# Side-chain changes in a minibinder against transcription factor E

The target is the HTH TFE/IIEalpha-type domain of transcription factor E from Ignicoccus hospitalis.

Target sequence: PLEELLEFVRSVAGEDGVRVFKELMRYEDISEEQLTETLGMKPNDVRRALYKLERYGLVRNYKIRNENDGTYIYYWYVDRETLN

Starting binder sequence: MSQEEALRRLRRAARTVSDLLIRAAIAAIFVGLVKGDEEVAVEPVRAFFRVYPGKKEEFSRRATELIGENLSLLLSVPSVRRESIEKVLEVLGQ

The two are predicted to dock like this:
């Protein structure tokens, strides 16, 4: 079942999507920055993969305002409501 | 109805499907339909046919059933386009 799910992921989000999705499965949630560090991928490639995955409802996100500088930190997670 | 509430209910409906890949594909169809994005609504059908052809008939039956059972919910969402629902059902029948 996991192998087939990853083939569906590859079909809609490419190999980068598979790499990102597999890493996301290891965490309850994770920031885009930490995910990029863990994967060693280019930041833009991670971001594109995340948005492709989100487009098809495979992952979701929320954001938290960084009080120190007013920027937002995005946290990503697998849609376990559907995929669990 | 709002997109968020509709997706919550539609994801719940998809959970009646025990096969993980069928469930994932149906949930993706619902995301596309709710957002009014026909490409996103249709591509999961085509991807499922490519990835898992041995379950094509079960997938098509369950997806068609769930769309029909939730048609009034879907049509209550302002972003939902009738023609995209029709296109999904057409592709499911191929």
């Amino acid at each position: 079942p996991l192998e087939e799910l990853l083939e569906f992921v590859r079909s809609v989000a490419g190999e980068d999507g598979v790499r990102v999705f597999k890493e996301l499965m290891r965490y309850e949630d994770i920031s885009e920055e930490q995910l990029t560090e863990t994967l060693g991928m280019k930041p833009n490639d991670v971001r594109r993969a995340l948005y492709k995955l989100e487009r098809y409802g495979l992952v979701r996100n929320y954001k938290i305002r960084n009080e120190n500088d007013g920027t937002y930190i995005y946290y990503w997670y697998v849609d376990r409501e559907t995929l669990n | 109805m709002s997109q968020e509430e509709a997706l919550r209910r539609l994801r719940r409906a998809a959970r009646t499907v025990s096969d993980l890949l069928i469930r994932a594909a149906i949930a993706a169809i619902f995301v596309g339909l709710v957002k009014g994005d026909e490409e996103v609504a249709v591509e999961p059908v085509r991807a499922f046919f490519r990835v898992y052809p041995g379950k094509k008939e079960e997938f098509s039956r369950r997806a068609t059933e769930l769309i029909g059972e939730n048609l009034s919910l879907l049509l209550s969402v302002p972003s939902v386009r009738r023609e995209s629902i029709e296109k999904v059902l057409e592709v499911l029948g191929q």

All structures and effects described here are computed rather than measured, and real binding may differ.

## R11->F

With R11->F, affinity for the target will probably fall sharply. In the binder's first helix, R11 forms a salt bridge with target D79 and lies against target R60 despite their like charges. Phenylalanine gives up both contacts and rests on target T82. Losing the salt bridge may be what hurts in this setting, and the starting design is kept.

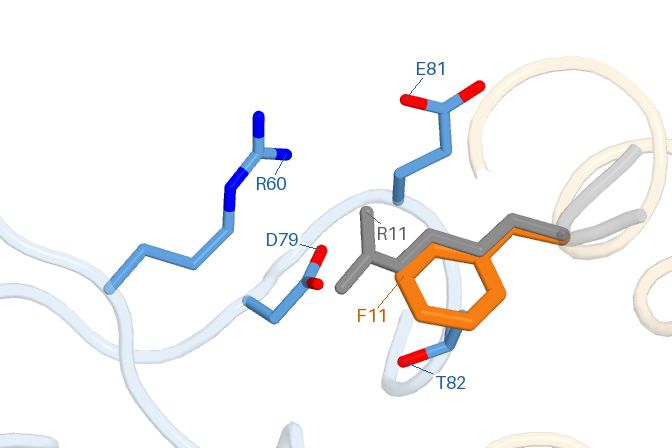
R11->F near target R60, D79, E81 and T82, with the old side chain gray, the new one orange and target residues blue. Each close-up shows one of several predicted models, with close polar atoms joined by dashes; the description keeps to bonds found in a majority of the models.

## V51->T

Assessed for binding, the V51->T variant is predicted to hold the target less strongly than the starting design. Both side chains sit against target E7 from helix 3, but threonine replaces a methyl group with a hydroxyl, which may suit the site less well. Elsewhere, binder E39 loses its salt bridge to target R55, and binder R23 its hydrogen bond to the backbone of target N84. Valine stays.

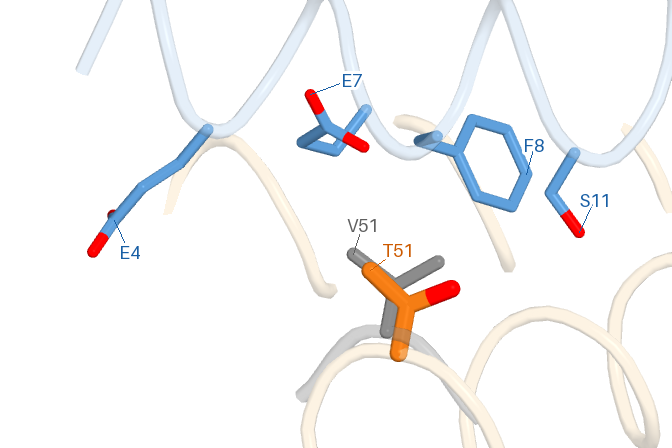
V51->T beside target E4, E7, F8 and S11.

## A27->K and Y52->A

On this prediction, A27->K with Y52->A would make binding stronger. In helix 2, A27 only grazes target T82, whereas the long, positive lysine forms salt bridges with target D79 and E81. Binder R15 gains a bridge to E81 too. In the loop, alanine gives up most of the contact that Y52 makes with target E4. The new charge pairs are a plausible source of the gain, but neither change is tested alone. Both are carried forward.

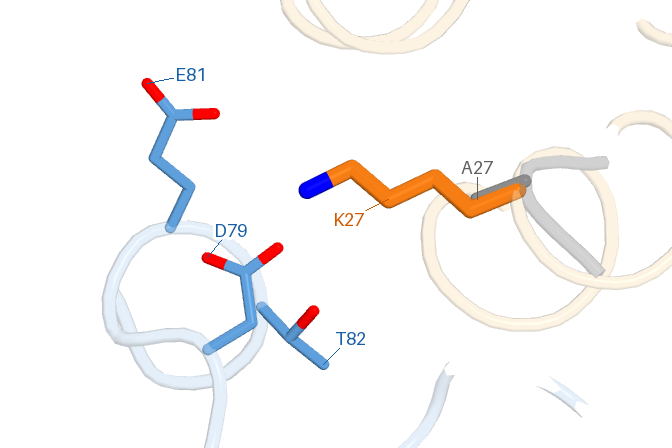
A27->K with target D79, E81 and T82.

## K35->R

Taken alone, K35->R may well make binding slightly tighter than in the best design so far. Either residue forms a salt bridge from helix 2 to target E54, and the packing of binder A28 against target Y56 is lost. Arginine's broad guanidinium group might meet the carboxylate more favorably, although the contacts do not explain the small gain. R35 is kept.

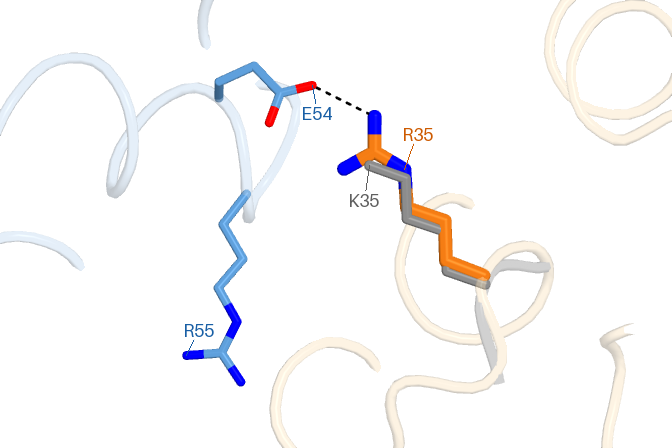
K35->R next to target E54 and R55.

## P44->E

Once P44->E is introduced, the modelled interaction weakens greatly. In helix 3, P44 lies against the aromatic rings of target F8 and Y56. The variant cannot be placed reliably on the target, so its contacts are unknown. A reasonable inference is that a charged carboxylate is costly to bury beside these rings. The change is dropped.

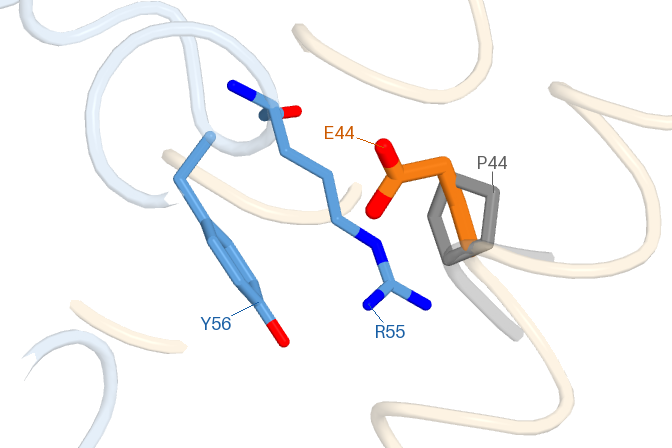
P44->E near target R55 and Y56, with the old binder laid onto the new pose.

## P44->S and F48->L

In silico, affinity with P44->S and F48->L improves over the best design so far. Serine touches target F8 and Y56 more lightly than proline does, and binder position 48 only brushes F8 before and after. The new contacts appear on helix 2, where binder A28 returns to target Y56 and binder R35 adds a hydrogen bond to the backbone of target E54. The pair may let the helices settle better against the target, though their separate roles are unknown. Both are kept.

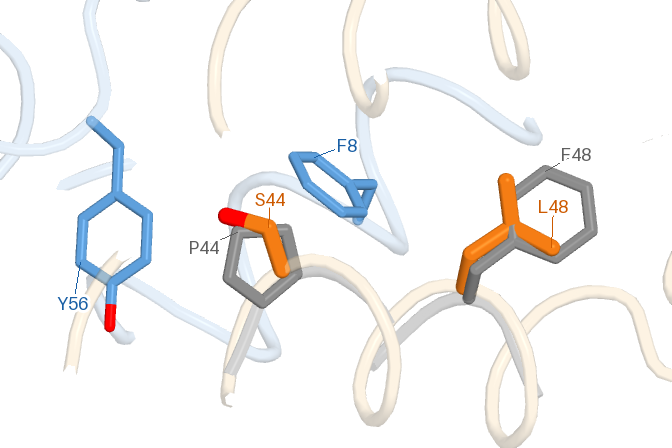
P44->S and F48->L with target F8 and Y56.

## R11->N and K27->A

With R11->N and K27->A, affinity will probably stay put. In the best design so far, binder R11 still lies against target R60, but neither it nor binder K27 retains a salt bridge to the target. Asparagine makes only glancing contacts, alanine rests on target T82, and binder R15 trades its bridge with target E81 for a backbone hydrogen bond. The two replaced side chains may have little to lose at this stage. Neither change is adopted.

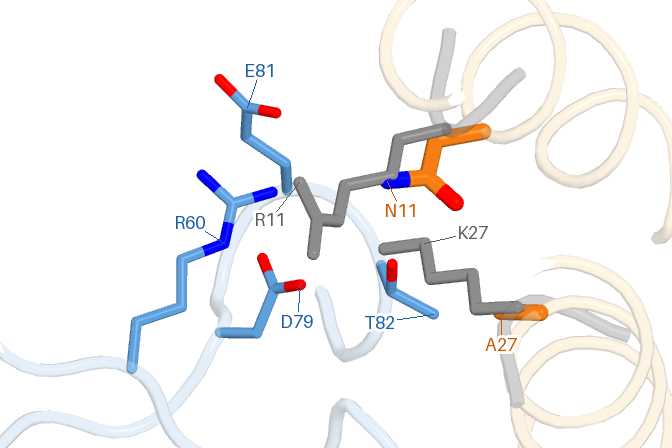
R11->N and K27->A among target R60, D79, E81 and T82.

## A24->D and V51->L

When binding is assessed for A24->D with V51->L, it is predicted to be weaker than in the best design so far. In helix 2, aspartate turns alanine's faint contacts into packing against target L5 and a hydrogen bond to target T82. Leucine keeps target E7 and also reaches F8. However, binder L20 loses target L83, and binder A25 loses F8. A charge beside nonpolar L5, or the added bulk, may disturb the neighboring packing. Both changes are discarded.

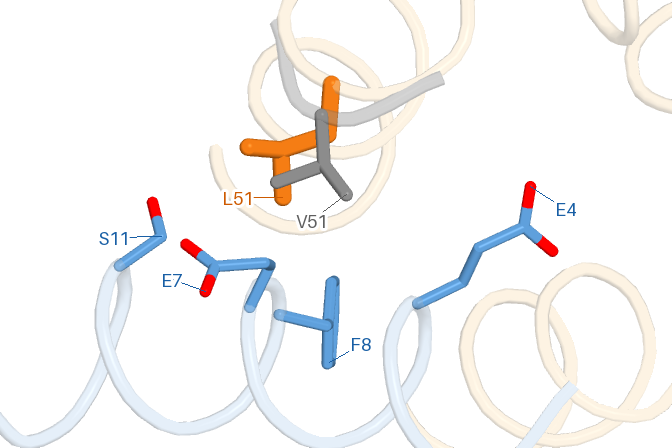
V51->L beside target E4, E7, F8 and S11.

## R11->Y

On this prediction, R11->Y would make binding about the same. Tyrosine leaves target R60 and only skims target G57, D79, E81 and T82. The contrast with phenylalanine may reflect the surrounding design, since arginine here has no bridge to D79 to lose, or it may reflect tyrosine's polar hydroxyl. The binder keeps R11.

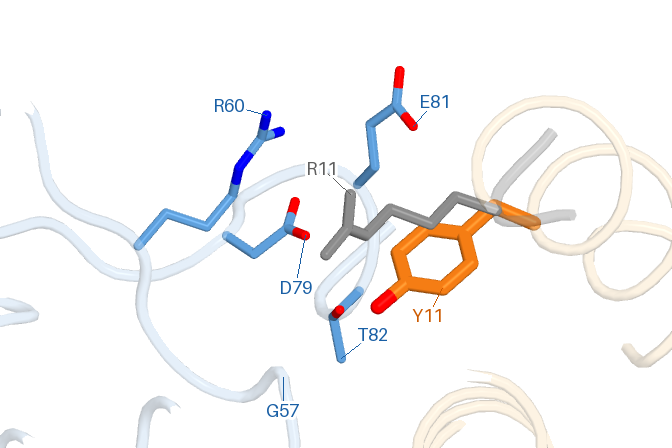
R11->Y among target G57, R60, D79, E81 and T82.

## R35->N and E39->W

Taken as a whole, the variant with R35->N and E39->W may well bind as tightly as the best design so far, according to the model. The shorter asparagine loses both links to target E54. Tryptophan exchanges the salt bridge with target R55 for slight contact with R55 and Y56. New packing, including binder V31 against target Y56, may compensate, or the bridges may contribute little. The pair is not carried forward.

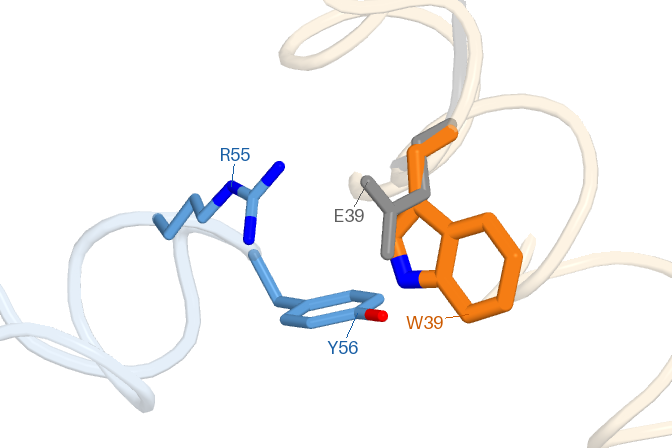
E39->W next to target R55 and Y56.

## R15->D and V40->M

Once R15->D and V40->M are introduced, the computed strength of the interaction is largely unaltered. In helix 1, aspartate replaces a salt bridge to target E81 with a like-charge encounter. In helix 3, methionine lies against target R55 and Y56 just as valine does. Water may screen the repulsion, or methionine may offset it, but the contacts do not settle this. Neither change is kept.

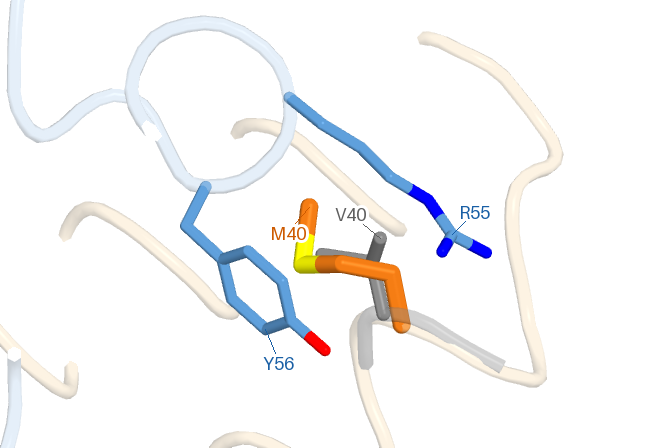
V40->M with target R55 and Y56.

## L20->F and D37->N

In silico, affinity with L20->F and D37->N is on par with the best design so far. In helix 2, phenylalanine keeps leucine's contacts with target P1, L5 and T82 and swaps L83 for L2, which suggests an even exchange of nonpolar surface. The neutral asparagine loses the loop's salt bridge to target R55, and binder E39 loses its own. The binder retains L20 and D37.

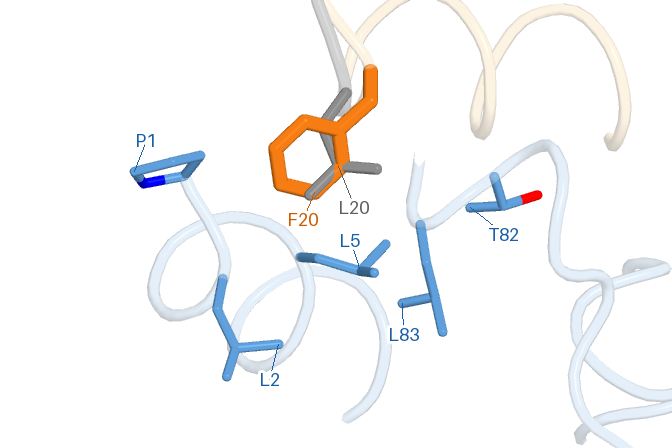
L20->F among target P1, L2, L5, T82 and L83.

## A25->W

With A25->W, affinity for the target will probably decrease. The small alanine in helix 2 sits against target F8. Tryptophan reaches target S11 and V12 as well, but the binder shifts on the target, and its R11 and R15 lose their packing against target R60 and E81, respectively. The large ring seems not to fit the original arrangement, and alanine stays.

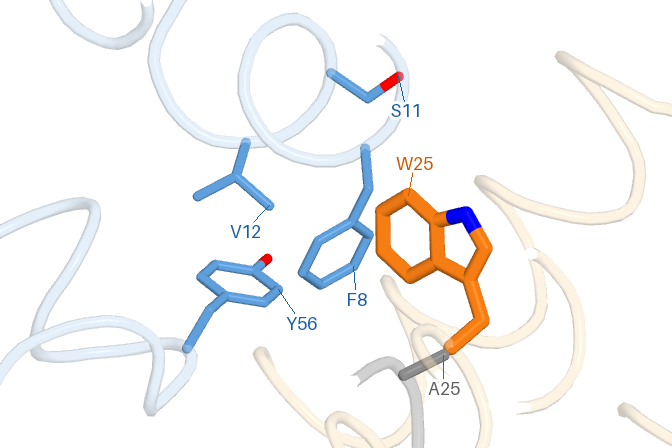
A25->W near target F8, S11, V12 and Y56.

## V40->T and S44->A

Assessed for binding, the variant with V40->T and S44->A is expected to match the best design so far. Threonine preserves valine's packing against target R55 and Y56 and adds a hydrogen bond to R55, while binder R35 loses its bond to the backbone of target E54. Alanine, like serine, only grazes target F8 and Y56. These similarly sized replacements appear to be tolerated, but they are not adopted.

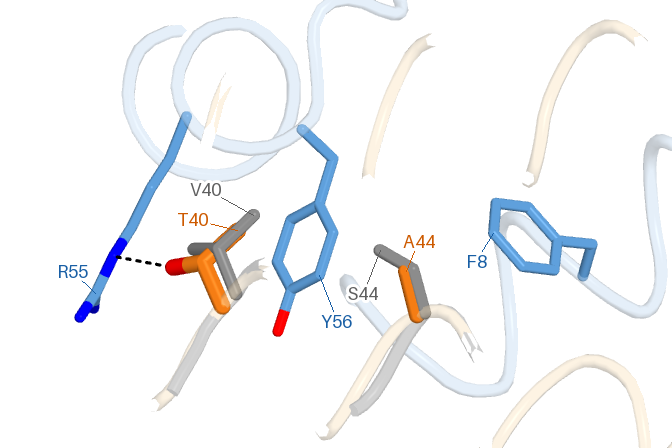
V40->T and S44->A with target F8, R55 and Y56.

## The design with A27->K, K35->R, P44->S, F48->L and Y52->A

The best design overall carries these five changes. It is predicted to bind far better than the starting design, and its interface is modelled with confidence.

Final binder sequence: MSQEEALRRLRRAARTVSDLLIRAAIKAIFVGLVRGDEEVAVESVRALFRVAPGKKEEFSRRATELIGENLSLLLSVPSVRRESIEKVLEVLGQ

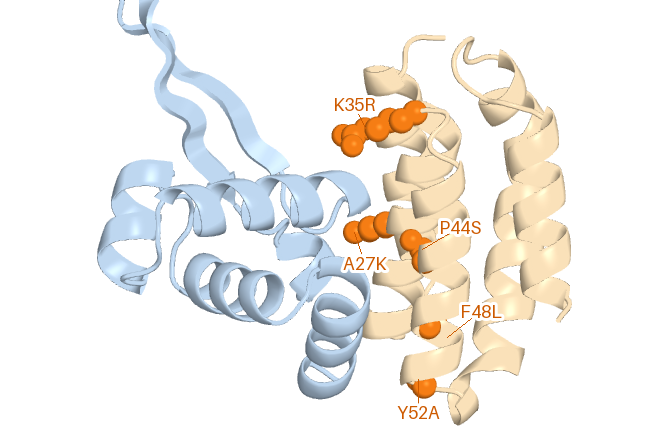
The final complex, with the target pale blue, the binder pale orange and side chains that differ from the start as orange spheres.

The predictions favor a largely nonpolar center built on helices 2 and 3. Binder L21, A25 and A47 cover target F8, while binder A28, V40 and E43 meet target Y56. Binder position 20 suits a sizeable hydrophobic residue against target P1 and L5, and valine fares best of the residues tried at position 51. Small side chains are favored at binder positions 25 and 44, with serine or alanine at 44 tested only alongside L48.

Around this center, the favored design pairs binder R15 with target E81, R35 with target E54, D37 and E39 with target R55, and K55 with target E4. Binder R23 and R50 add hydrogen bonds to the target backbone and target S11, respectively. Lysine at 27, near the target's acidic D79 and E81, is favored together with alanine at 52. Several salt bridges can be lost in paired changes at little predicted cost, so the fit of the center appears to matter more.

The predictions argue against glutamate at binder position 44, a bulky ring at 25, threonine at 51, the combination of D24 with L51, and phenylalanine at 11 where it displaces a salt bridge to target D79.